# A helical minibinder for a Campylobacterota protein-tyrosine-phosphatase

The binder lays two helices across a surface of this Campylobacterota protein-tyrosine-phosphatase where loops and helical segments mix aromatic, aliphatic and charged side chains.

Target: MKRILFVCFANICRSPLAEGIARKLAKESNHNVIIDSAGTHGTHERELPCNSSVKIAALHDVDISQIRARQVKVTDIDNFDYVVVMDTNNKKKLEDLGFEDIYLMGEFGGYAGKNVPDPYVLNDFDDDIKEIYDVYTMIDTCVKDFIKKVSSGSI

Starting binder: MSLKEEFKRELKKEFKKFLASFLEEGKGAISKKFGFKDPEAENEGMKFLFQVVELLKKEFKKLV

Predicted complex (target, then binder):
Amino acid sequence: MKRILFVCFANICRSPLAEGIARKLAKESNHNVIIDSAGTHGTHERELPCNSSVKIAALHDVDISQIRARQVKVTDIDNFDYVVVMDTNNKKKLEDLGFEDIYLMGEFGGYAGKNVPDPYVLNDFDDDIKEIYDVYTMIDTCVKDFIKKVSSGSI
Amino acid sequence: MSLKEEFKRELKKEFKKFLASFLEEGKGAISKKFGFKDPEAENEGMKFLFQVVELLKKEFKKLV
């Protein structure tokens, strides 16, 4: 049974989307995987996800509304087989904490290693959802490719 | 759309860019300054940064 941890800065906008998309995909394909998410920092510990992330996920029948933010723990190093981060700053922070073999989300889905943009500042500007839609689309595409590669054993 | 509304839309776009840059640069500065490997102090600094970002966002929205 593979154990997957998605990580962003605060665990409210990006990594909850990745968790929700991956959980839905695993359920639909009957893959037995453990999926969790966390933040490099505890700025929003126990908070619910960004409203914009909850809304865009719900439009795609992905429910992230119950995910509670948490900071990564040193024990996560031994409890997960795959650690996937949203950007290079997340990667550097986890490396400083002793994590190894860290994947960038943008390594998958044809994104050539691009960072997943942090949509935090866009949250609560109600009249422009295009940027959050683009973030969702990138994460969705990358997660689907990542899960396929894990399932096939190529990674 | 009136010229006033067009100006507000353009200013909002620039404000979002400014705010995103401010947040990322603030994260970098806090991480560099508290590079004593003191995660509790770093998290406290990051919380203040997010509080400042939320205040700026809130006050800007009152004006537009």

All structures and outcomes here are predictions, with no measured affinities behind them. Each mutant is made from the working design, initially the starting binder, and its replacements carry forward only if predicted binding improves.

## 1. Position 32

Glutamate in place of the binder's Lys32 reverses a first-helix charge that has no lasting target contact. The prediction places this mutant about level with the working design. Glu32 makes no lasting contact either, which probably explains the indifference.

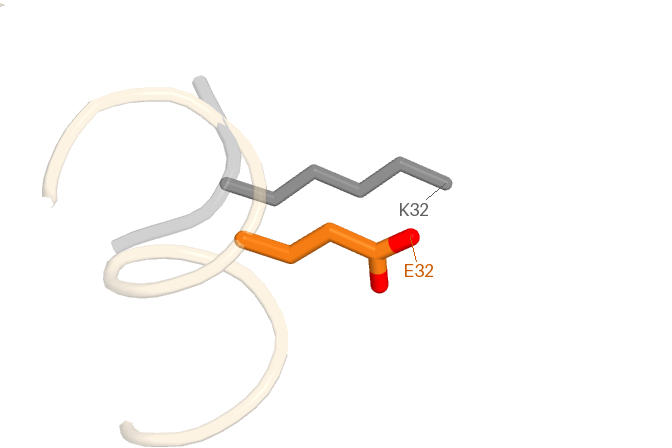
Glutamate (orange) replaces Lys32 (gray), with no target residue (otherwise blue) near enough to draw. The close-ups each come from a single predicted structure, whose polar contacts are dashed; the text follows the consensus of the predictions, so the two can differ.

## 2. Position 53

Isoleucine in place of Val53 enlarges a second-helix residue that only grazes the target's Tyr120 and Val121. The modelled interaction is stronger, and this becomes the working design. Ile53 rests against target Tyr120, so its extra carbon plausibly closes a small gap.

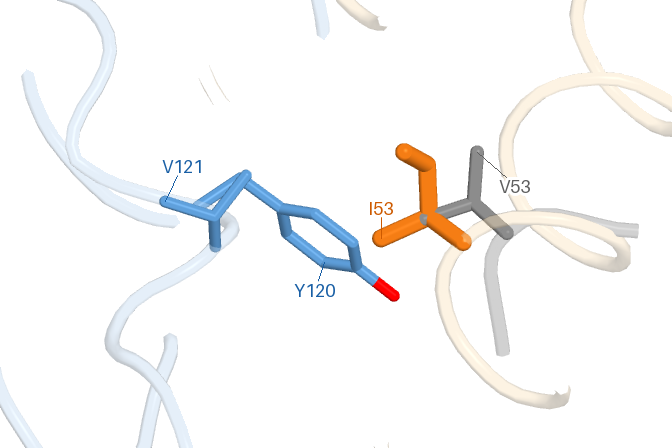
Isoleucine replaces Val53 beside target Tyr120 and Val121.

## 3. Positions 12 and 60

This mutant has glycine in place of Lys12 and arginine in place of Phe60. Both original residues touch target Phe125, and the lysine also pairs with target Asp126. I'd call it a predicted loser. Gly12 loses its contacts, Arg60 merely brushes target Asn123, and the binder's Lys61 disengages. Either replacement could loosen the enclosure around the target's ring.

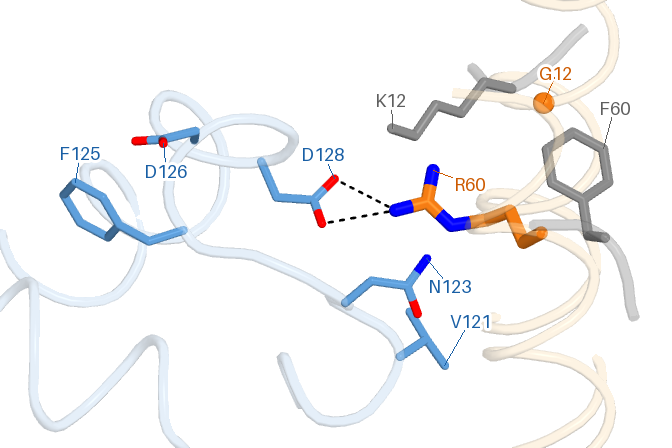
Glycine replaces Lys12 and arginine replaces Phe60 near target Asn123, Phe125 and Asp126.

## 4. Positions 37, 43, 46 and 52

Leucine goes in place of Lys37, aspartate of Asn43, serine of Met46 and isoleucine of Val52. Only Met46 has substantial contacts, with the target's Phe9, His41 and Thr43. The predicted effect is essentially null. Ser46 still reaches target Phe9 and Thr43 while the other three make no stable contact, suggesting that position 46 can manage without a long side chain.

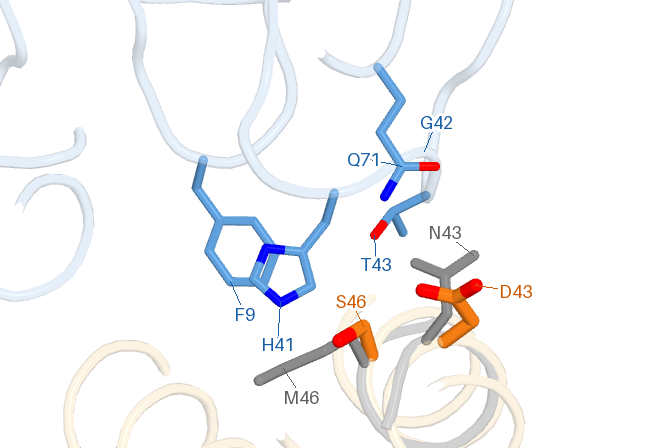
Serine replaces Met46 and aspartate replaces Asn43 near target Phe9, His41 and Thr43.

## 5. Positions 19 and 37

The first helix takes methionine in place of Leu19, which touches target Val121, and serine in place of the noncontacting Lys37. The mutant is a keeper, predicted to bind better, and both replacements carry forward. Met19 spans target Val121 and Phe125 while Ser37 stays unengaged, so methionine's longer reach is the likelier explanation.

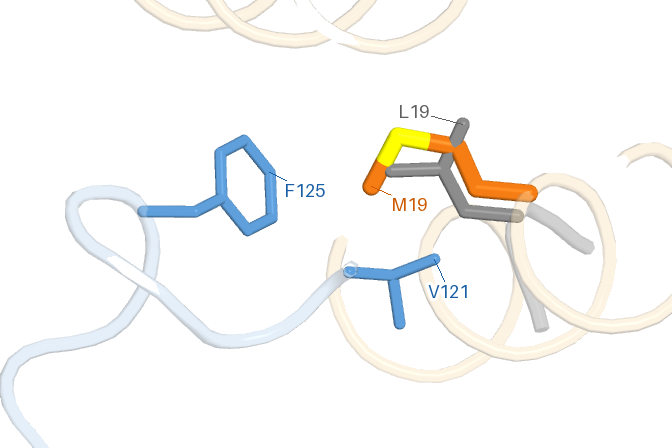
Methionine replaces Leu19 beside target Val121 and Phe125.

## 6. Positions 19, 24, 27 and 61

Phenylalanine goes in place of Met19, leucine of Lys27, and aspartate of both Glu24 and Lys61. Met19 touches target Val121 and Phe125, Lys27 pairs with target Asp118 with Glu24 nearby, and Lys61 hydrogen-bonds to the backbone of target Asp124. The prediction puts this far below the working design. Both polar links disappear, and Phe19 reaches only target Phe125. Removing two positive charges probably suits this acidic stretch poorly, though no replacement is isolated.

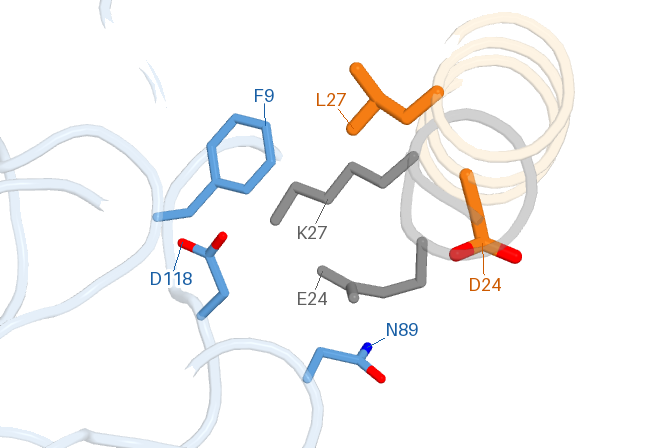
Leucine replaces Lys27 and aspartate replaces Glu24 near target Phe9, Asn89 and Asp118.

## 7. Positions 16, 36, 50 and 54

Tyrosine goes in place of Lys16, glutamine of Phe36, serine of Phe50 and arginine of Glu54. Lys16 pairs with target Asp126 and Glu131, and Phe36 touches target Asp96. Phe50 lies among target Phe9, Thr43, His44 and Tyr120, and Glu54 hydrogen-bonds to that tyrosine. The modelled interaction is far weaker. Tyr16 finds packing but cannot form salt bridges, Ser50 retains only target Tyr120, and Gln36 and Arg54 scarcely make contact. Lost charge pairing and aromatic packing may both contribute.

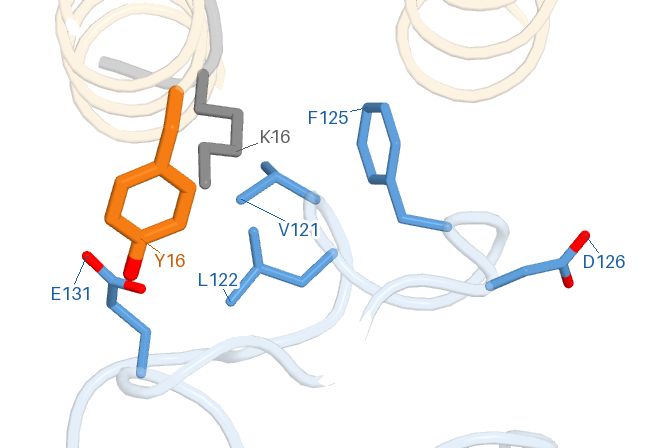
Tyrosine replaces Lys16 near target Val121, Leu122, Asp126 and Glu131.

## 8. Position 57

Phenylalanine in place of Lys57 changes a residue that lies along target Val121 and Phe125 and hydrogen-bonds to the backbone of target Tyr120 and Asn123. I'd call it a predicted loser by a wide margin. Phe57 keeps the packing without the hydrogen bonds, and the binder's Lys16 loses its pairing with target Asp126. Nonpolar bulk apparently cannot substitute for lysine's amino group.

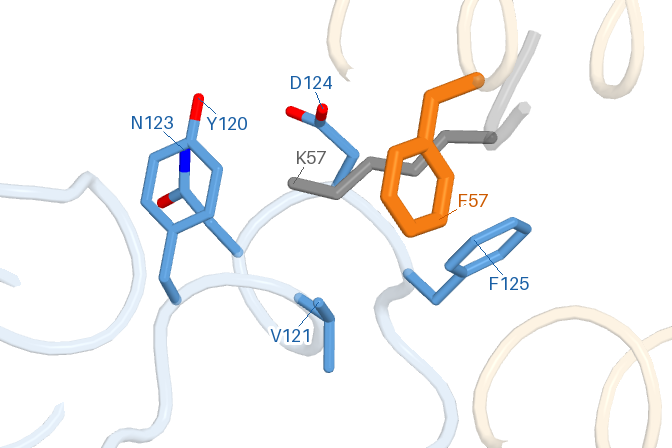
Phenylalanine replaces Lys57 near target Tyr120, Val121, Asn123 and Phe125.

## 9. Positions 54 and 60

Aspartate goes in place of Glu54, which hydrogen-bonds to target Tyr120, and glutamine in place of Phe60, which touches target Phe125. The predicted effect is unfavorable. Asp54 keeps the hydrogen bond, but Gln60 loses the target's phenyl ring, as do the binder's Lys12, Phe15 and Lys16. That points toward position 60 without proving it responsible.

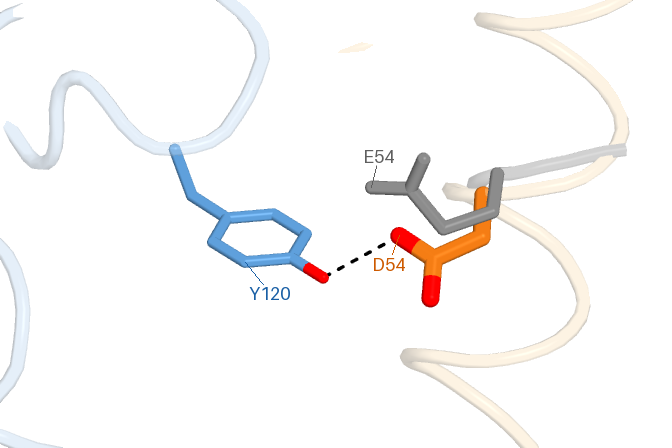
Aspartate replaces Glu54 beside target Tyr120.

## 10. Position 19

Leucine in place of Met19 restores the starting residue where methionine spans target Val121 and Phe125. This one is dropped, as it is predicted to bind worse. Leu19 reaches only the valine, and the binder's Lys57 loses its hydrogen bond to target Tyr120. With Ser37 unchanged, the comparison isolates methionine's benefit, probably its flexible reach.

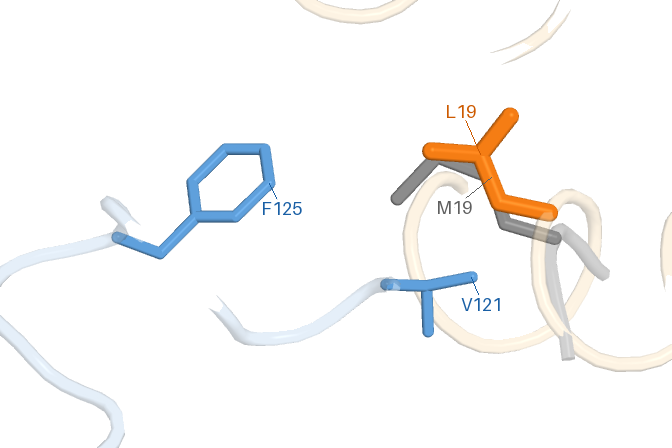
Leucine replaces Met19 beside target Val121 and Phe125.

## 11. Positions 23 and 46

Histidine goes in place of Leu23, which touches target Tyr120, and phenylalanine in place of Met46, which touches target Phe9, His41 and Thr43. The prediction places the pair far below the working design. His23 adds target Asp118 and Val121, Phe46 loses target Thr43, and Met19 slips off target Phe125. A polar ring at 23 or rigid bulk at 46 could be responsible.

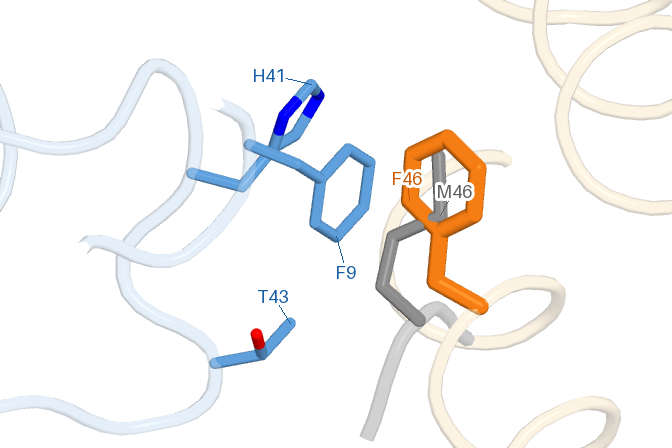
Phenylalanine replaces Met46 near target Phe9, His41 and Thr43.

## 12. Positions 23, 45, 46 and 51

Phenylalanine goes in place of Leu23, alanine of Gly45, asparagine of Met46 and lysine of Gln51. Only Leu23, at target Tyr120, and Met46, at target Phe9, His41 and Thr43, start in contact. The modelled interaction is stronger, and all four replacements enter the working design. Phe23 covers target Asp118, Tyr120 and Val121, and Ile53 also gains that valine. Asn46 keeps only target Phe9, while Ala45 and Lys51 stay unengaged. Broader nonpolar packing is a plausible cause, though alanine may also steady the helix.

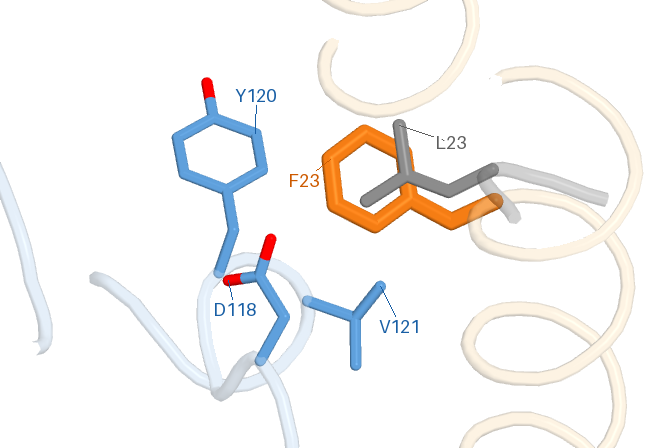
Phenylalanine replaces Leu23 beside target Asp118, Tyr120 and Val121.

## 13. Positions 19 and 46

Leucine goes in place of Met19, which spans target Val121 and Phe125, and methionine in place of Asn46, which touches target Phe9. I'd call this double reversion a predicted loser. Met46 regains target His41 and Thr43, but Leu19 again misses target Phe125. Given mutant 10, leucine alone could account for the decline.

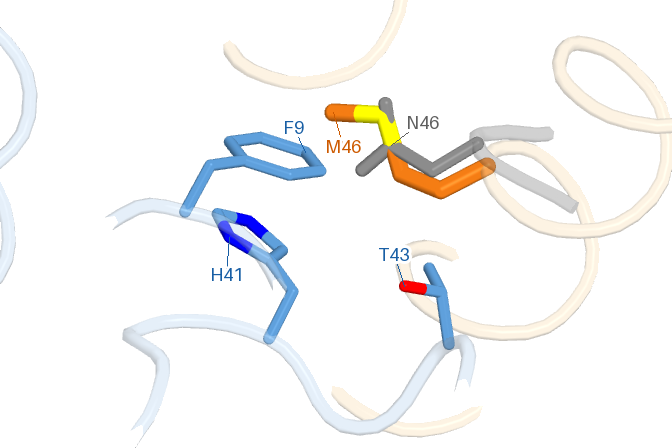
Methionine replaces Asn46 near target Phe9, His41 and Thr43.

## 14. Position 52

Isoleucine in place of Val52 enlarges a second-helix residue with no persistent target contact. The predicted effect is about nil. Ile52 also stays clear, so the extra carbon that helps at position 53 presumably has no interface gap to fill here.

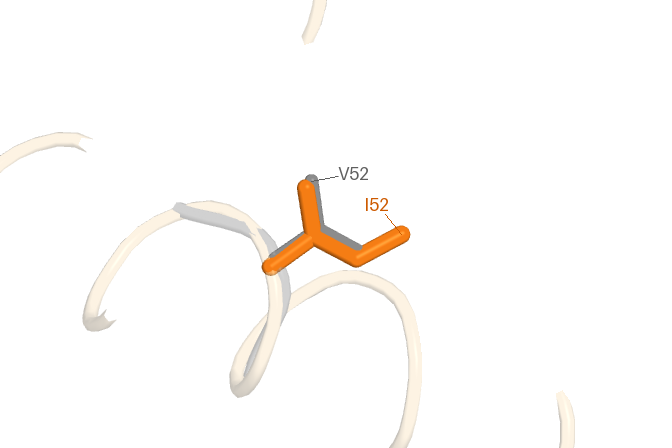
Isoleucine replaces Val52, with no target residue near enough to draw.

## 15. Positions 15, 24, 27 and 42

Tyrosine goes in place of Phe15, leucine of Glu24, asparagine of Lys27 and aspartate of Glu42. Phe15 touches target Phe125, Glu24 sits near target Asp87 and Asp118, and Lys27 and Glu42 pair with target Asp118 and Lys93, respectively. The mutant is dropped, with far worse predicted binding. Tyr15 and Asp42 keep their partners and Leu24 removes a like-charge contact, but Asn27 loses the salt bridge. That loss, shared with mutant 6, is a likely contributor.

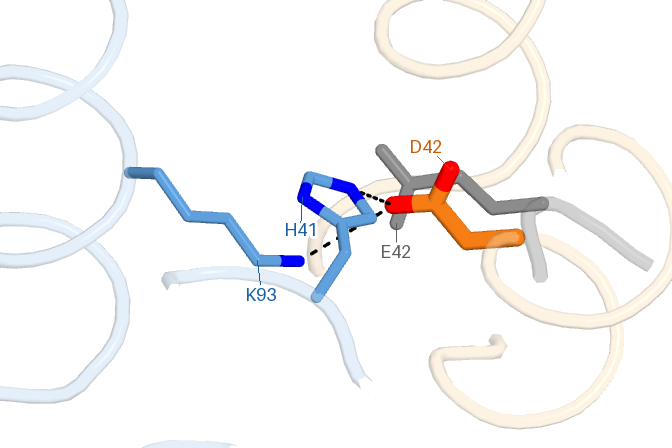
Aspartate replaces Glu42 beside target His41 and Lys93.

## 16. Positions 20, 23, 39 and 43

Arginine goes in place of Ala20, histidine of Phe23, glycine of Pro39 and aspartate of Asn43. Phe23 covers target Asp118, Tyr120 and Val121, while the others make glancing contact at most. The prediction puts this far below the working design. His23 keeps the same neighbors, Arg20 takes over target Glu131 from Lys16, and Asp43 hydrogen-bonds to target Thr43. These contacts do not readily explain the drop, although Met19 loses target Phe125 in both histidine mutants.

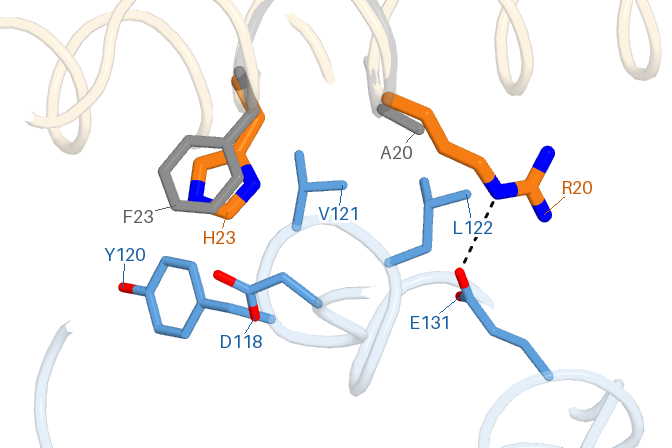
Histidine replaces Phe23 and arginine replaces Ala20 near target Asp118, Tyr120, Val121 and Glu131.

## What this target wants

Mutant 12 is the best design overall, predicted to bind far better than the start, with a confidently modelled interface. It carries Met19, Phe23, Ser37, Ala45, Asn46, Lys51 and Ile53.

Final binder: MSLKEEFKRELKKEFKKFMASFFEEGKGAISKKFGFSDPEAENEANKFLFKVIELLKKEFKKLV

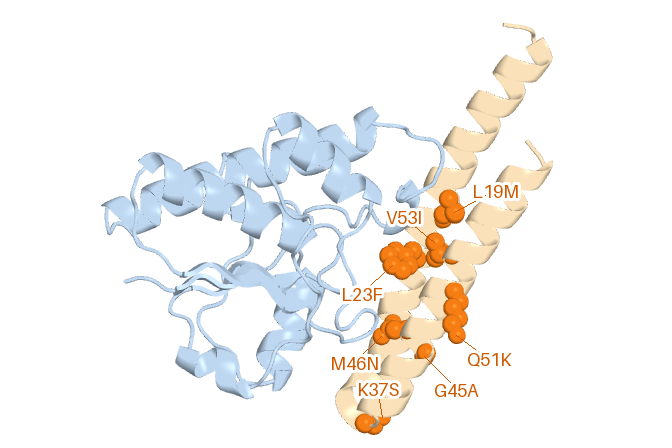
The final complex shows the target in pale blue and the binder in pale orange, with side chains changed from the start as orange spheres.

The predictions favor close nonpolar cover over the target's Tyr120, Val121 and Phe125. Single replacements support the binder's Met19 and Ile53, while the case for phenylalanine at 23, 50 and 60 rests on combined changes.

They also favor lysines along the target's acidic stretch. The clearest is the binder's Lys57, which both packs and bonds to backbone. Its Lys12, Lys16, Lys27 and Lys61 look worth keeping too, though none is tested alone. Binder positions 32 and 52 tolerate the replacements tried, and 46 accepts small polar residues in combination with other changes.

The predictions argue against leucine at 19 and phenylalanine at 57. Less certainly, they disfavor histidine at 23, polar residues at 50 or 60, and giving up the salt bridge to the target's Asp118.